The target is a DUF6894 domain-containing protein from the Rhizobium/Agrobacterium group.

Target sequence: MPRYFFSLDFSEETIADPDGGEASDLNAARDDARAAIREIAAQYLKAGIQLTLISITICDSDNRELAKVTTGEALD

Starting nanobody (VHH), numbered sequentially along the chain: QVQLVESGGGLVQPGGRLRLSCAASGFDFILLRVQWYRQSPGTERELVAAIRIALNRIDYGDSVKGRFTISRDNAKTTVYLEMNSLKPEDTATYYCSAYSLRERYWGRGTQVTVSS

In silico complex, binder last:
Amino acid sequence: MPRYFFSLDFSEETIADPDGGEASDLNAARDDARAAIREIAAQYLKAGIQLTLISITICDSDNRELAKVTTGEALD
Amino acid sequence: QVQLVESGGGLVQPGGRLRLSCAASGFDFILLRVQWYRQSPGTERELVAAIRIALNRIDYGDSVKGRFTISRDNAKTTVYLEMNSLKPEDTATYYCSAYSLRERYWGRGTQVTVSS
Repeated sequence: MPRYFFSLDFSEETIADPDGGEASDLNAARDDARAAIREIAAQYLKAGIQLTLISITICDSDNRELAKVTTGEALD
Repeated sequence: QVQLVESGGGLVQPGGRLRLSCAASGFDFILLRVQWYRQSPGTERELVAAIRIALNRIDYGDSVKGRFTISRDNAKTTVYLEMNSLKPEDTATYYCSAYSLRERYWGRGTQVTVSS
């Protein structure tokens, strides 16, 4: 299965994904990113922490951007 | 102040079972990628298992697939490594590692010895 790299893009910083993870295809990787944003948002809401996550950027092993899932689109 | 503390190591007979814990404090736990590595004397560190908490993405090293299980408890900010069907070749120091905010952190390690 292809390996995708998921960077977390916050307003002031980006958290890299040096190890990546496998997904069946890019659409599956986009679904994984959407679910991650929802999980982060839920945990931050429980903790009373402001959500500053802008997007998750999905890259290939050459660090080429394949997709970007925004917080707005993930949360509807 | 961030900290990773491993526990649960010990001496166990072949075929036995152990559960390692990695308590992560001072981190934003949901954002972590947590990894278990192991190292025997005279060898390089070997990736055993990894989990990216928010994505619930789990990877295992080939030598432990089917025998080891990584899991987490978000409320306790703790990652577990359940080790079943232990073999003498699993004898090593087990280290917890985490990425947070572009930095990698390491615990001090916990000893696992599988011997008759």

All structures and binding outcomes here are computed, not measured.

## Variant 1: positions 31 and 59

With proline in place of Leu31 and leucine in place of Asp59, the binder is predicted to underperform the running best, the starting design. Leu31 in CDR1 rests on target Phe10 and Ile40, and Asp59 in CDR2 forms a salt bridge with target Arg3. The variant has no reliable pose, and either substitution could be responsible.

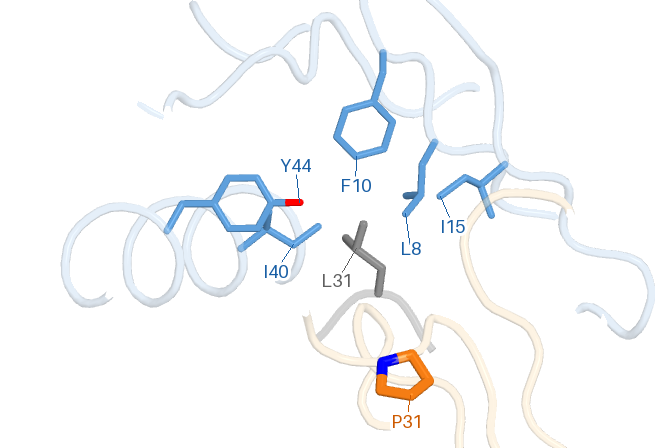
Proline in place of Leu31, overlaid on the earlier pose near Phe10 and Ile40, with the old side chain gray, the new orange and target residues blue. Only one of the repeated predictions is pictured each time, with dashes for its possible hydrogen bonds; the text goes by what most predictions agree on, which may be fewer bonds.

## Variant 2: position 101

The predicted affinity conferred by isoleucine in place of Leu101 roughly equals that of the running best. Both isomers touch target Ile15 from CDR3, so branching seems to matter little here. Leucine stays.

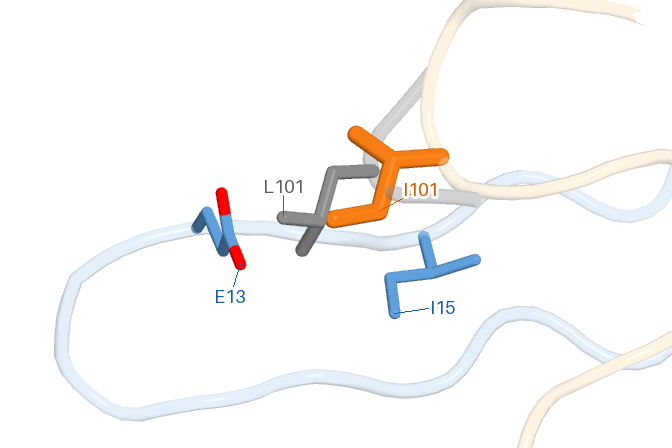
Isoleucine in place of Leu101, with target Glu13 and Ile15.

## Variant 3: position 55

Predicted affinity for lysine in place of Leu55: a steep decline from the running best. In CDR2, leucine lies against target Phe6, Asp32 and Ala36; lysine yields no dependable pose. A long, charged side chain probably suits this partly nonpolar spot poorly, despite the nearby aspartate.

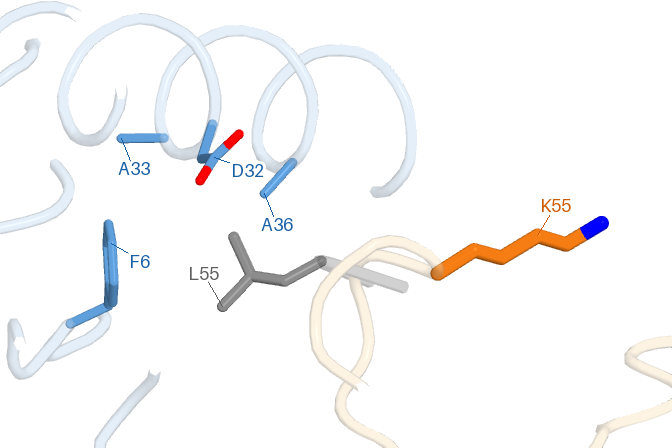
Lysine in place of Leu55, overlaid on the earlier pose near target Phe6, Asp32 and Ala36.

## Variant 4: position 31

This variant carries glutamate in place of Leu31; predicted affinity falls far below the running best. Leucine's contacts with target Phe10 and Ile40 give way to an uncertain pose, plausibly because burying a carboxylate among hydrophobic side chains is costly.

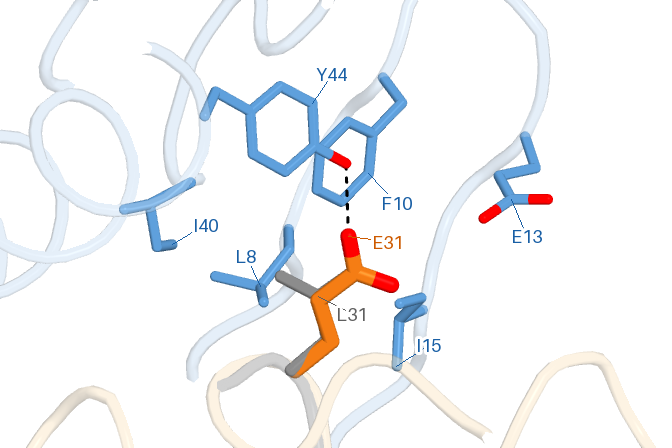
Glutamate in place of Leu31, with target Leu8, Phe10 and Ile40.

## Variant 5: positions 28 and 99

With asparagine in place of Asp28 and tryptophan in place of Tyr99, the binder is predicted to underperform the running best. Asn28 in CDR1 keeps the hydrogen bond to target Tyr44 but no longer packs against it. In CDR3, Tyr99 leans on target Pro18, whereas tryptophan finds no stable contact. Either loss may contribute.

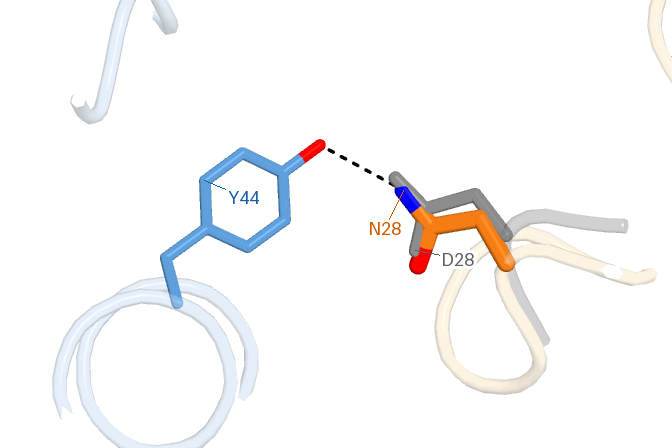
Asparagine in place of Asp28, with target Tyr44.

## Variant 6: positions 33 and 102

The predicted affinity conferred by tyrosine in place of Arg33 and histidine in place of Arg102 about equals that of the running best. In CDR1, salt bridges to target Asp17 and Asp19 are exchanged for packing on Pro18 and Asp19 and a hydrogen bond to Asp19, which may compensate. Position 102 in CDR3 only grazes the target, at Glu13 before and Thr14 after. Neither substitution is kept.

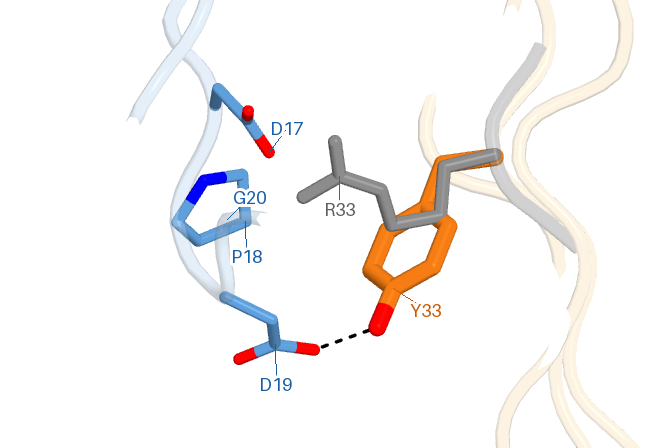
Tyrosine in place of Arg33, with target Asp17, Pro18 and Asp19.

## Variant 7: position 104

Predicted affinity for tryptophan in place of Arg104: no real departure from the running best. This CDR3 arginine brushes target Asp19, and tryptophan brushes both Pro18 and Asp19, while binder Leu101 loses its contact with target Ile15. Arginine stays.

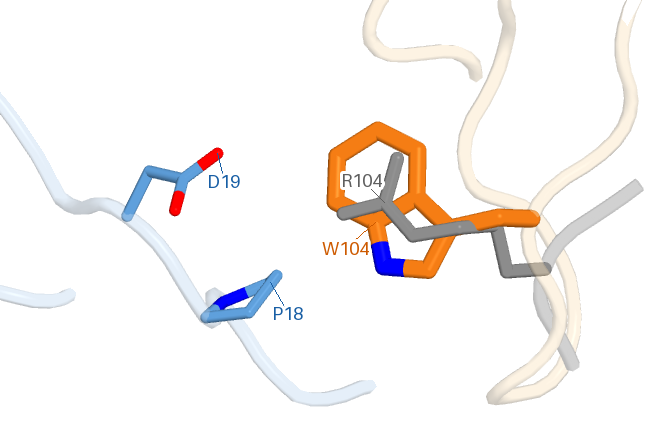
Tryptophan in place of Arg104, with target Pro18 and Asp19.

## Variant 8: position 104

This variant carries tyrosine in place of Arg104; predicted affinity rises relative to the running best, and the substitution is carried forward. Like tryptophan, tyrosine adds only a glancing contact with target Pro18 to that with Asp19, so the contacts do not readily explain the gain.

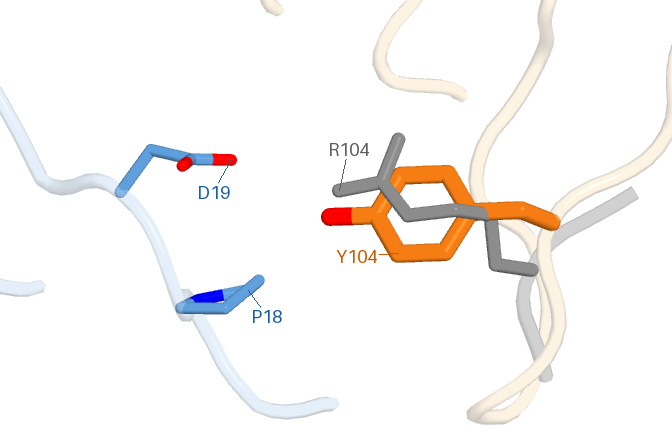
Tyrosine in place of Arg104, with target Pro18 and Asp19.

## Variant 9: position 104

With methionine in place of Tyr104, the binder is predicted to underperform the running best. The light contacts with target Pro18 and Asp19 disappear. Methionine offers neither a ring for the proline nor a charge for the aspartate, which may be why.

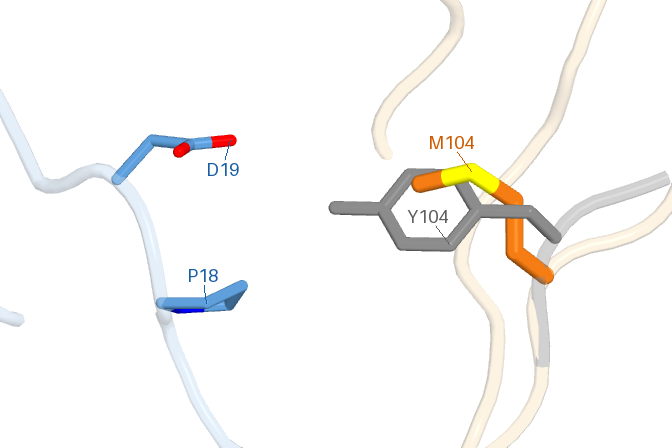
Methionine in place of Tyr104, with target Pro18 and Asp19.

## Variant 10: position 55

The predicted affinity conferred by alanine in place of Leu55 trails that of the running best by a wide margin, and no reliable pose emerges. A methyl group presumably cannot cover target Phe6, Asp32 and Ala36 as leucine does, and in this sequence nothing appears to compensate.

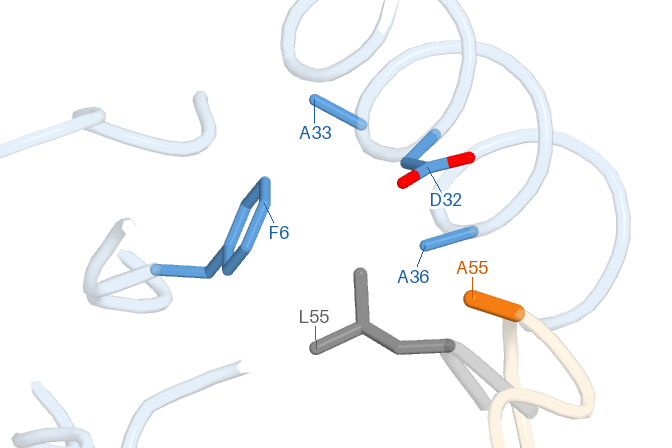
Alanine in place of Leu55, with target Phe6, Asp32 and Ala36.

## Variant 11: positions 28 and 30

Predicted affinity for methionine in place of Asp28 and tryptophan in place of Ile30: a large decline from the running best. Asp28 hydrogen-bonds to target Tyr44, and Ile30 fits against helical Glu39, Ile40 and Gln43. The variant's pose is uncertain; a lost hydrogen bond, crowding by tryptophan or both could be responsible.

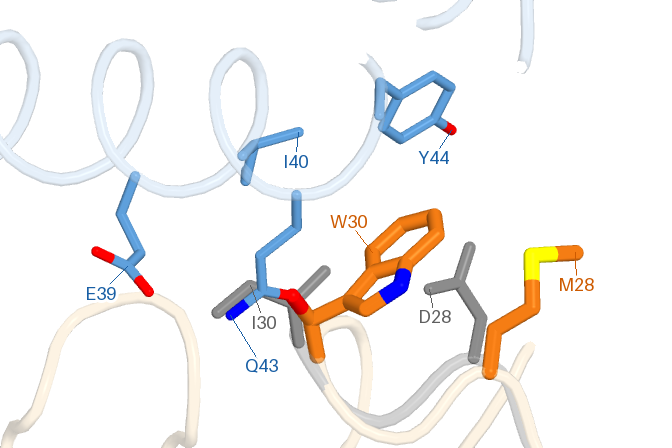
Tryptophan in place of Ile30 and methionine in place of Asp28, with target Glu39, Ile40, Gln43 and Tyr44.

## Variant 12: position 99

This variant carries serine in place of Tyr99; predicted affinity drops sharply relative to the running best. Serine loses the contact with target Pro18. Binder Ile30 also leaves target Glu39, and binder Arg52 loses its hydrogen bond to the target Phe6 backbone, suggesting that the tyrosine steadies the wider interface.

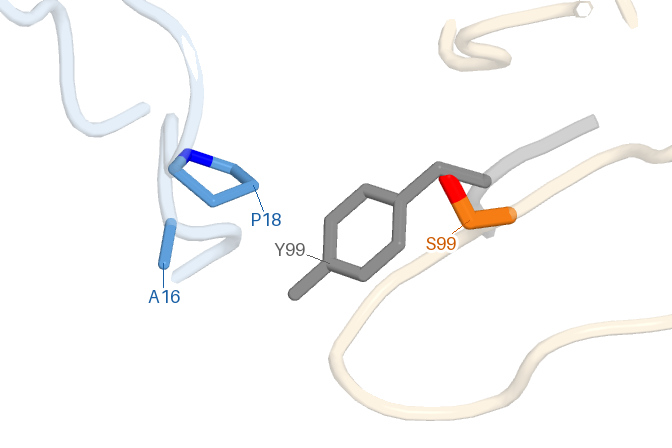
Serine in place of Tyr99, with target Ala16 and Pro18.

## Variant 13: positions 31 and 57

With phenylalanine in place of Leu31 and isoleucine in place of Arg57, the binder is predicted to underperform the running best. Phe31 keeps target Phe10 and Ile40, exchanging Ile15 for Leu8 and Tyr44. In CDR2, Ile57 packs on target Phe6, Gly21 and Asp32 but gives up arginine's salt bridge to Asp32 and hydrogen bond to the Glu22 backbone.

Like charges also approach each other: binder Arg33 nears target Arg3, and binder Asp59 nears target Glu22. These electrostatic costs may outweigh the new packing, though neither substitution is tested alone.

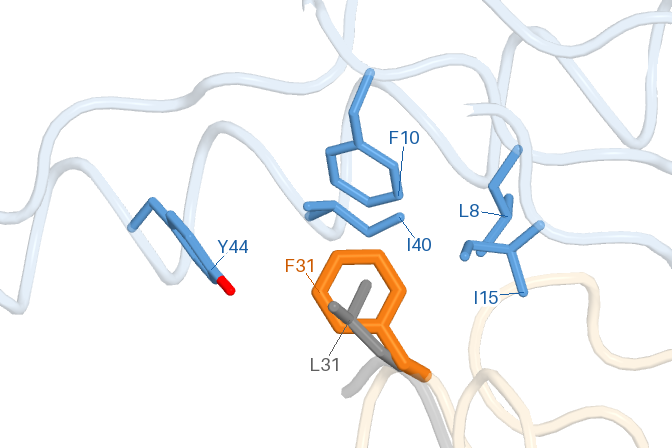
Phenylalanine in place of Leu31, with target Leu8, Phe10, Ile40 and Tyr44.

## Variant 14: positions 55 and 104

The predicted affinity conferred by alanine in place of Leu55 and arginine in place of Tyr104 exceeds that of the running best, and both are carried forward. Position 55 leaves target Phe6 and Asp32, sitting against helical Ala35 and Ala36 with a backbone hydrogen bond to Glu39. Arg104 forms a salt bridge with target Asp19, which tyrosine only brushed. Binder Leu31 trades target Ile15 for Leu8, and binder Arg33 gains packing and a salt bridge with target Asp17.

This is the starting sequence with only Ala55 changed. Alanine is thus predicted to help alongside Arg104 but hurt alongside Tyr104, perhaps because the new arrangement needs the Asp19 salt bridge.

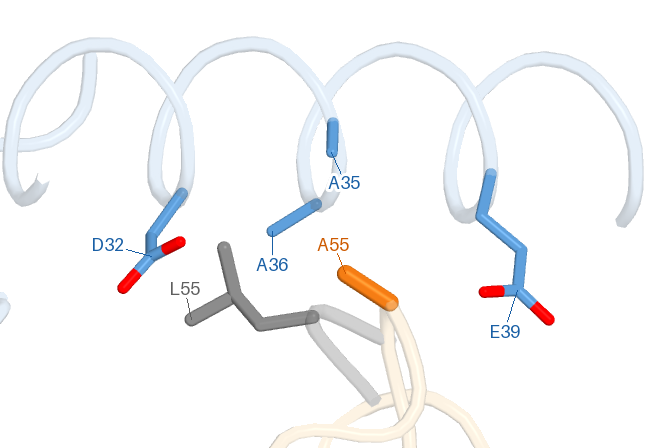
Alanine in place of Leu55, with the old binder overlaid on the new pose near target Ala35, Ala36 and Glu39.

## Variant 15: position 33

Predicted affinity for serine in place of Arg33: a steep decline from the running best. Arginine pairs with target Asp17 and hydrogen-bonds to the Phe6 backbone; serine gives no dependable pose. Since tyrosine was tolerated in an earlier double substitution, reach may matter as well as charge.

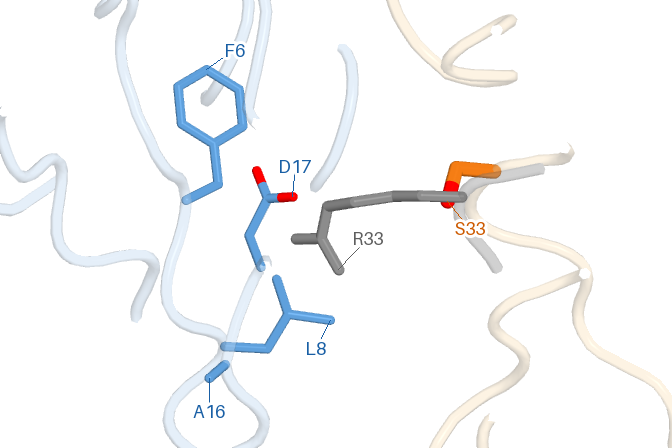
Serine in place of Arg33, with target Phe6, Ala16 and Asp17.

## Variant 16: position 100

This variant carries alanine in place of Ser100; predicted affinity rises greatly relative to the running best, and the substitution is kept. Neither residue makes a lasting target contact, although binder Asp28 regains packing on target Tyr44. The contacts hardly explain so large a gain, which might come from an effect on CDR3 conformation.

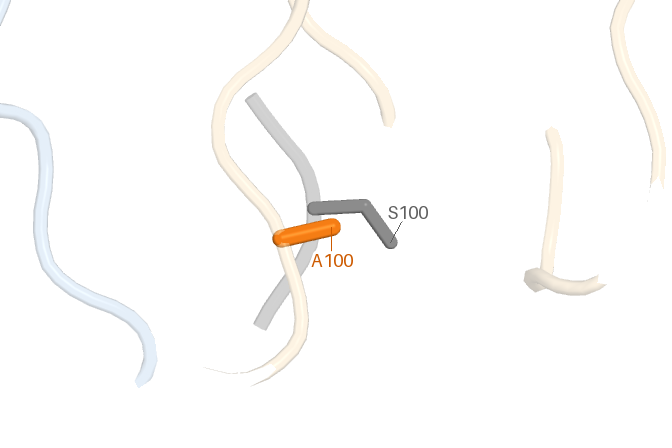
Alanine in place of Ser100, with no target residue close enough to be drawn.

## Variant 17: position 99

With isoleucine in place of Tyr99, the binder is predicted to underperform the running best severely. Isoleucine keeps target Pro18 but loses Ala16. Binder Gln35 loses packing on target Asp19, and binder Arg52 loses target Gly21 and Asp32, despite new contacts elsewhere with target Glu13 and Ile15. Together with serine and tryptophan, this suggests that tyrosine's particular shape matters.

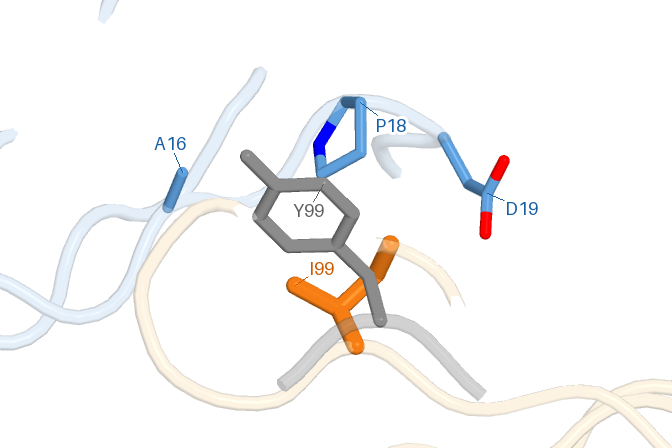
Isoleucine in place of Tyr99, with target Ala16, Pro18 and Asp19.

## Variant 18: position 52

The predicted affinity conferred by valine in place of Arg52 falls far short of the running best. This CDR2 arginine lies on target Gly21 and forms a salt bridge with Asp32. Short, uncharged valine probably can do neither, and the pose becomes unreliable.

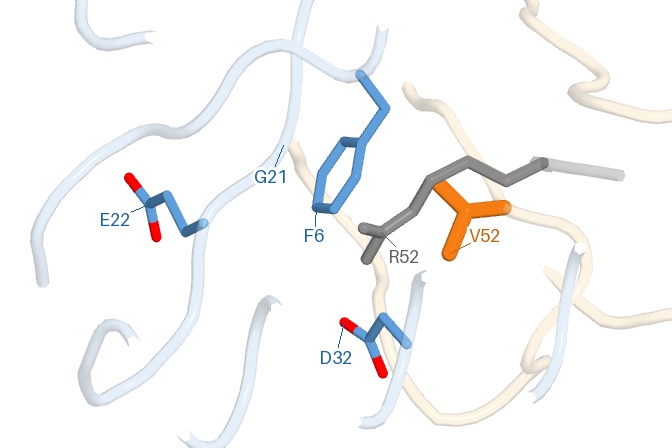
Valine in place of Arg52, with target Gly21 and Asp32.

## Variant 19: positions 33 and 52

Predicted affinity for serine in place of Arg33 and tyrosine in place of Arg52: a large decline from the running best. The salt bridges to target Asp17 and Asp32 vanish, and neither new residue holds a contact. The pose shifts, and binder Ile53 loses target Ala36 and Glu39. Ser33 alone was already damaging, so the tyrosine's share is unclear.

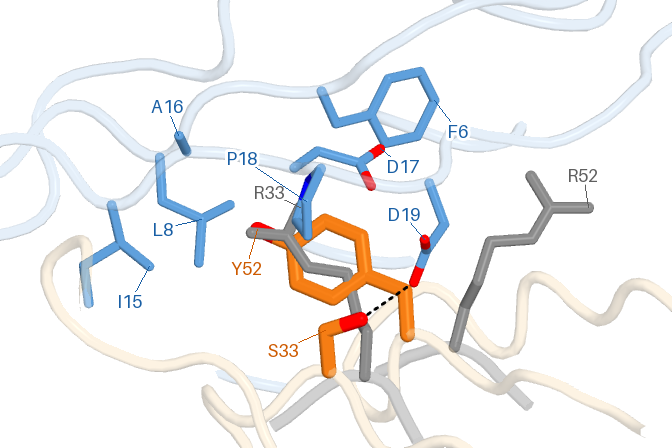
Tyrosine in place of Arg52 and serine in place of Arg33, with target Phe6, Asp17 and Asp19.

## The overall best

Variant 16 is the overall best, with a confidently modelled interface and predicted affinity far above the start. It differs only by alanine in place of Leu55 and of Ser100.

Final sequence: QVQLVESGGGLVQPGGRLRLSCAASGFDFILLRVQWYRQSPGTERELVAAIRIAANRIDYGDSVKGRFTISRDNAKTTVYLEMNSLKPEDTATYYCSAYALRERYWGRGTQVTVSS

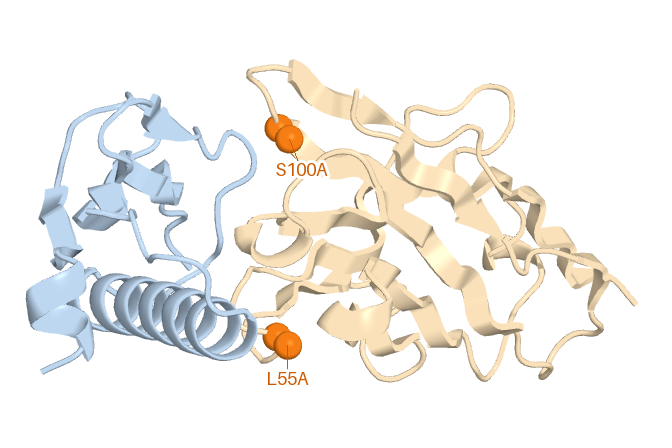
The final complex, with the target pale blue, the binder pale orange and side chains that differ from the start as orange spheres.

## What the target wants

The predictions favor a hydrophobic core bordered by positive charge. Binder Ile30, Leu31 and Ile53 together cover target Leu8, Phe10 and the helix around Ile40, while binder Asp28 hydrogen-bonds to target Tyr44. Arginines meet the target's aspartates: Arg33 pairs with Asp17, Arg104 with Asp19, and Arg52 and Arg57 with Asp32. Binder Gln35 adds a hydrogen bond to target Asp19, and binder Tyr99 covers target Ala16 and Pro18.

Alanine is favored at binder position 100, and at 55 when Arg104 is present. The predictions argue against glutamate at 31, lysine at 55, short side chains at 33 or 52, and serine or isoleucine at 99.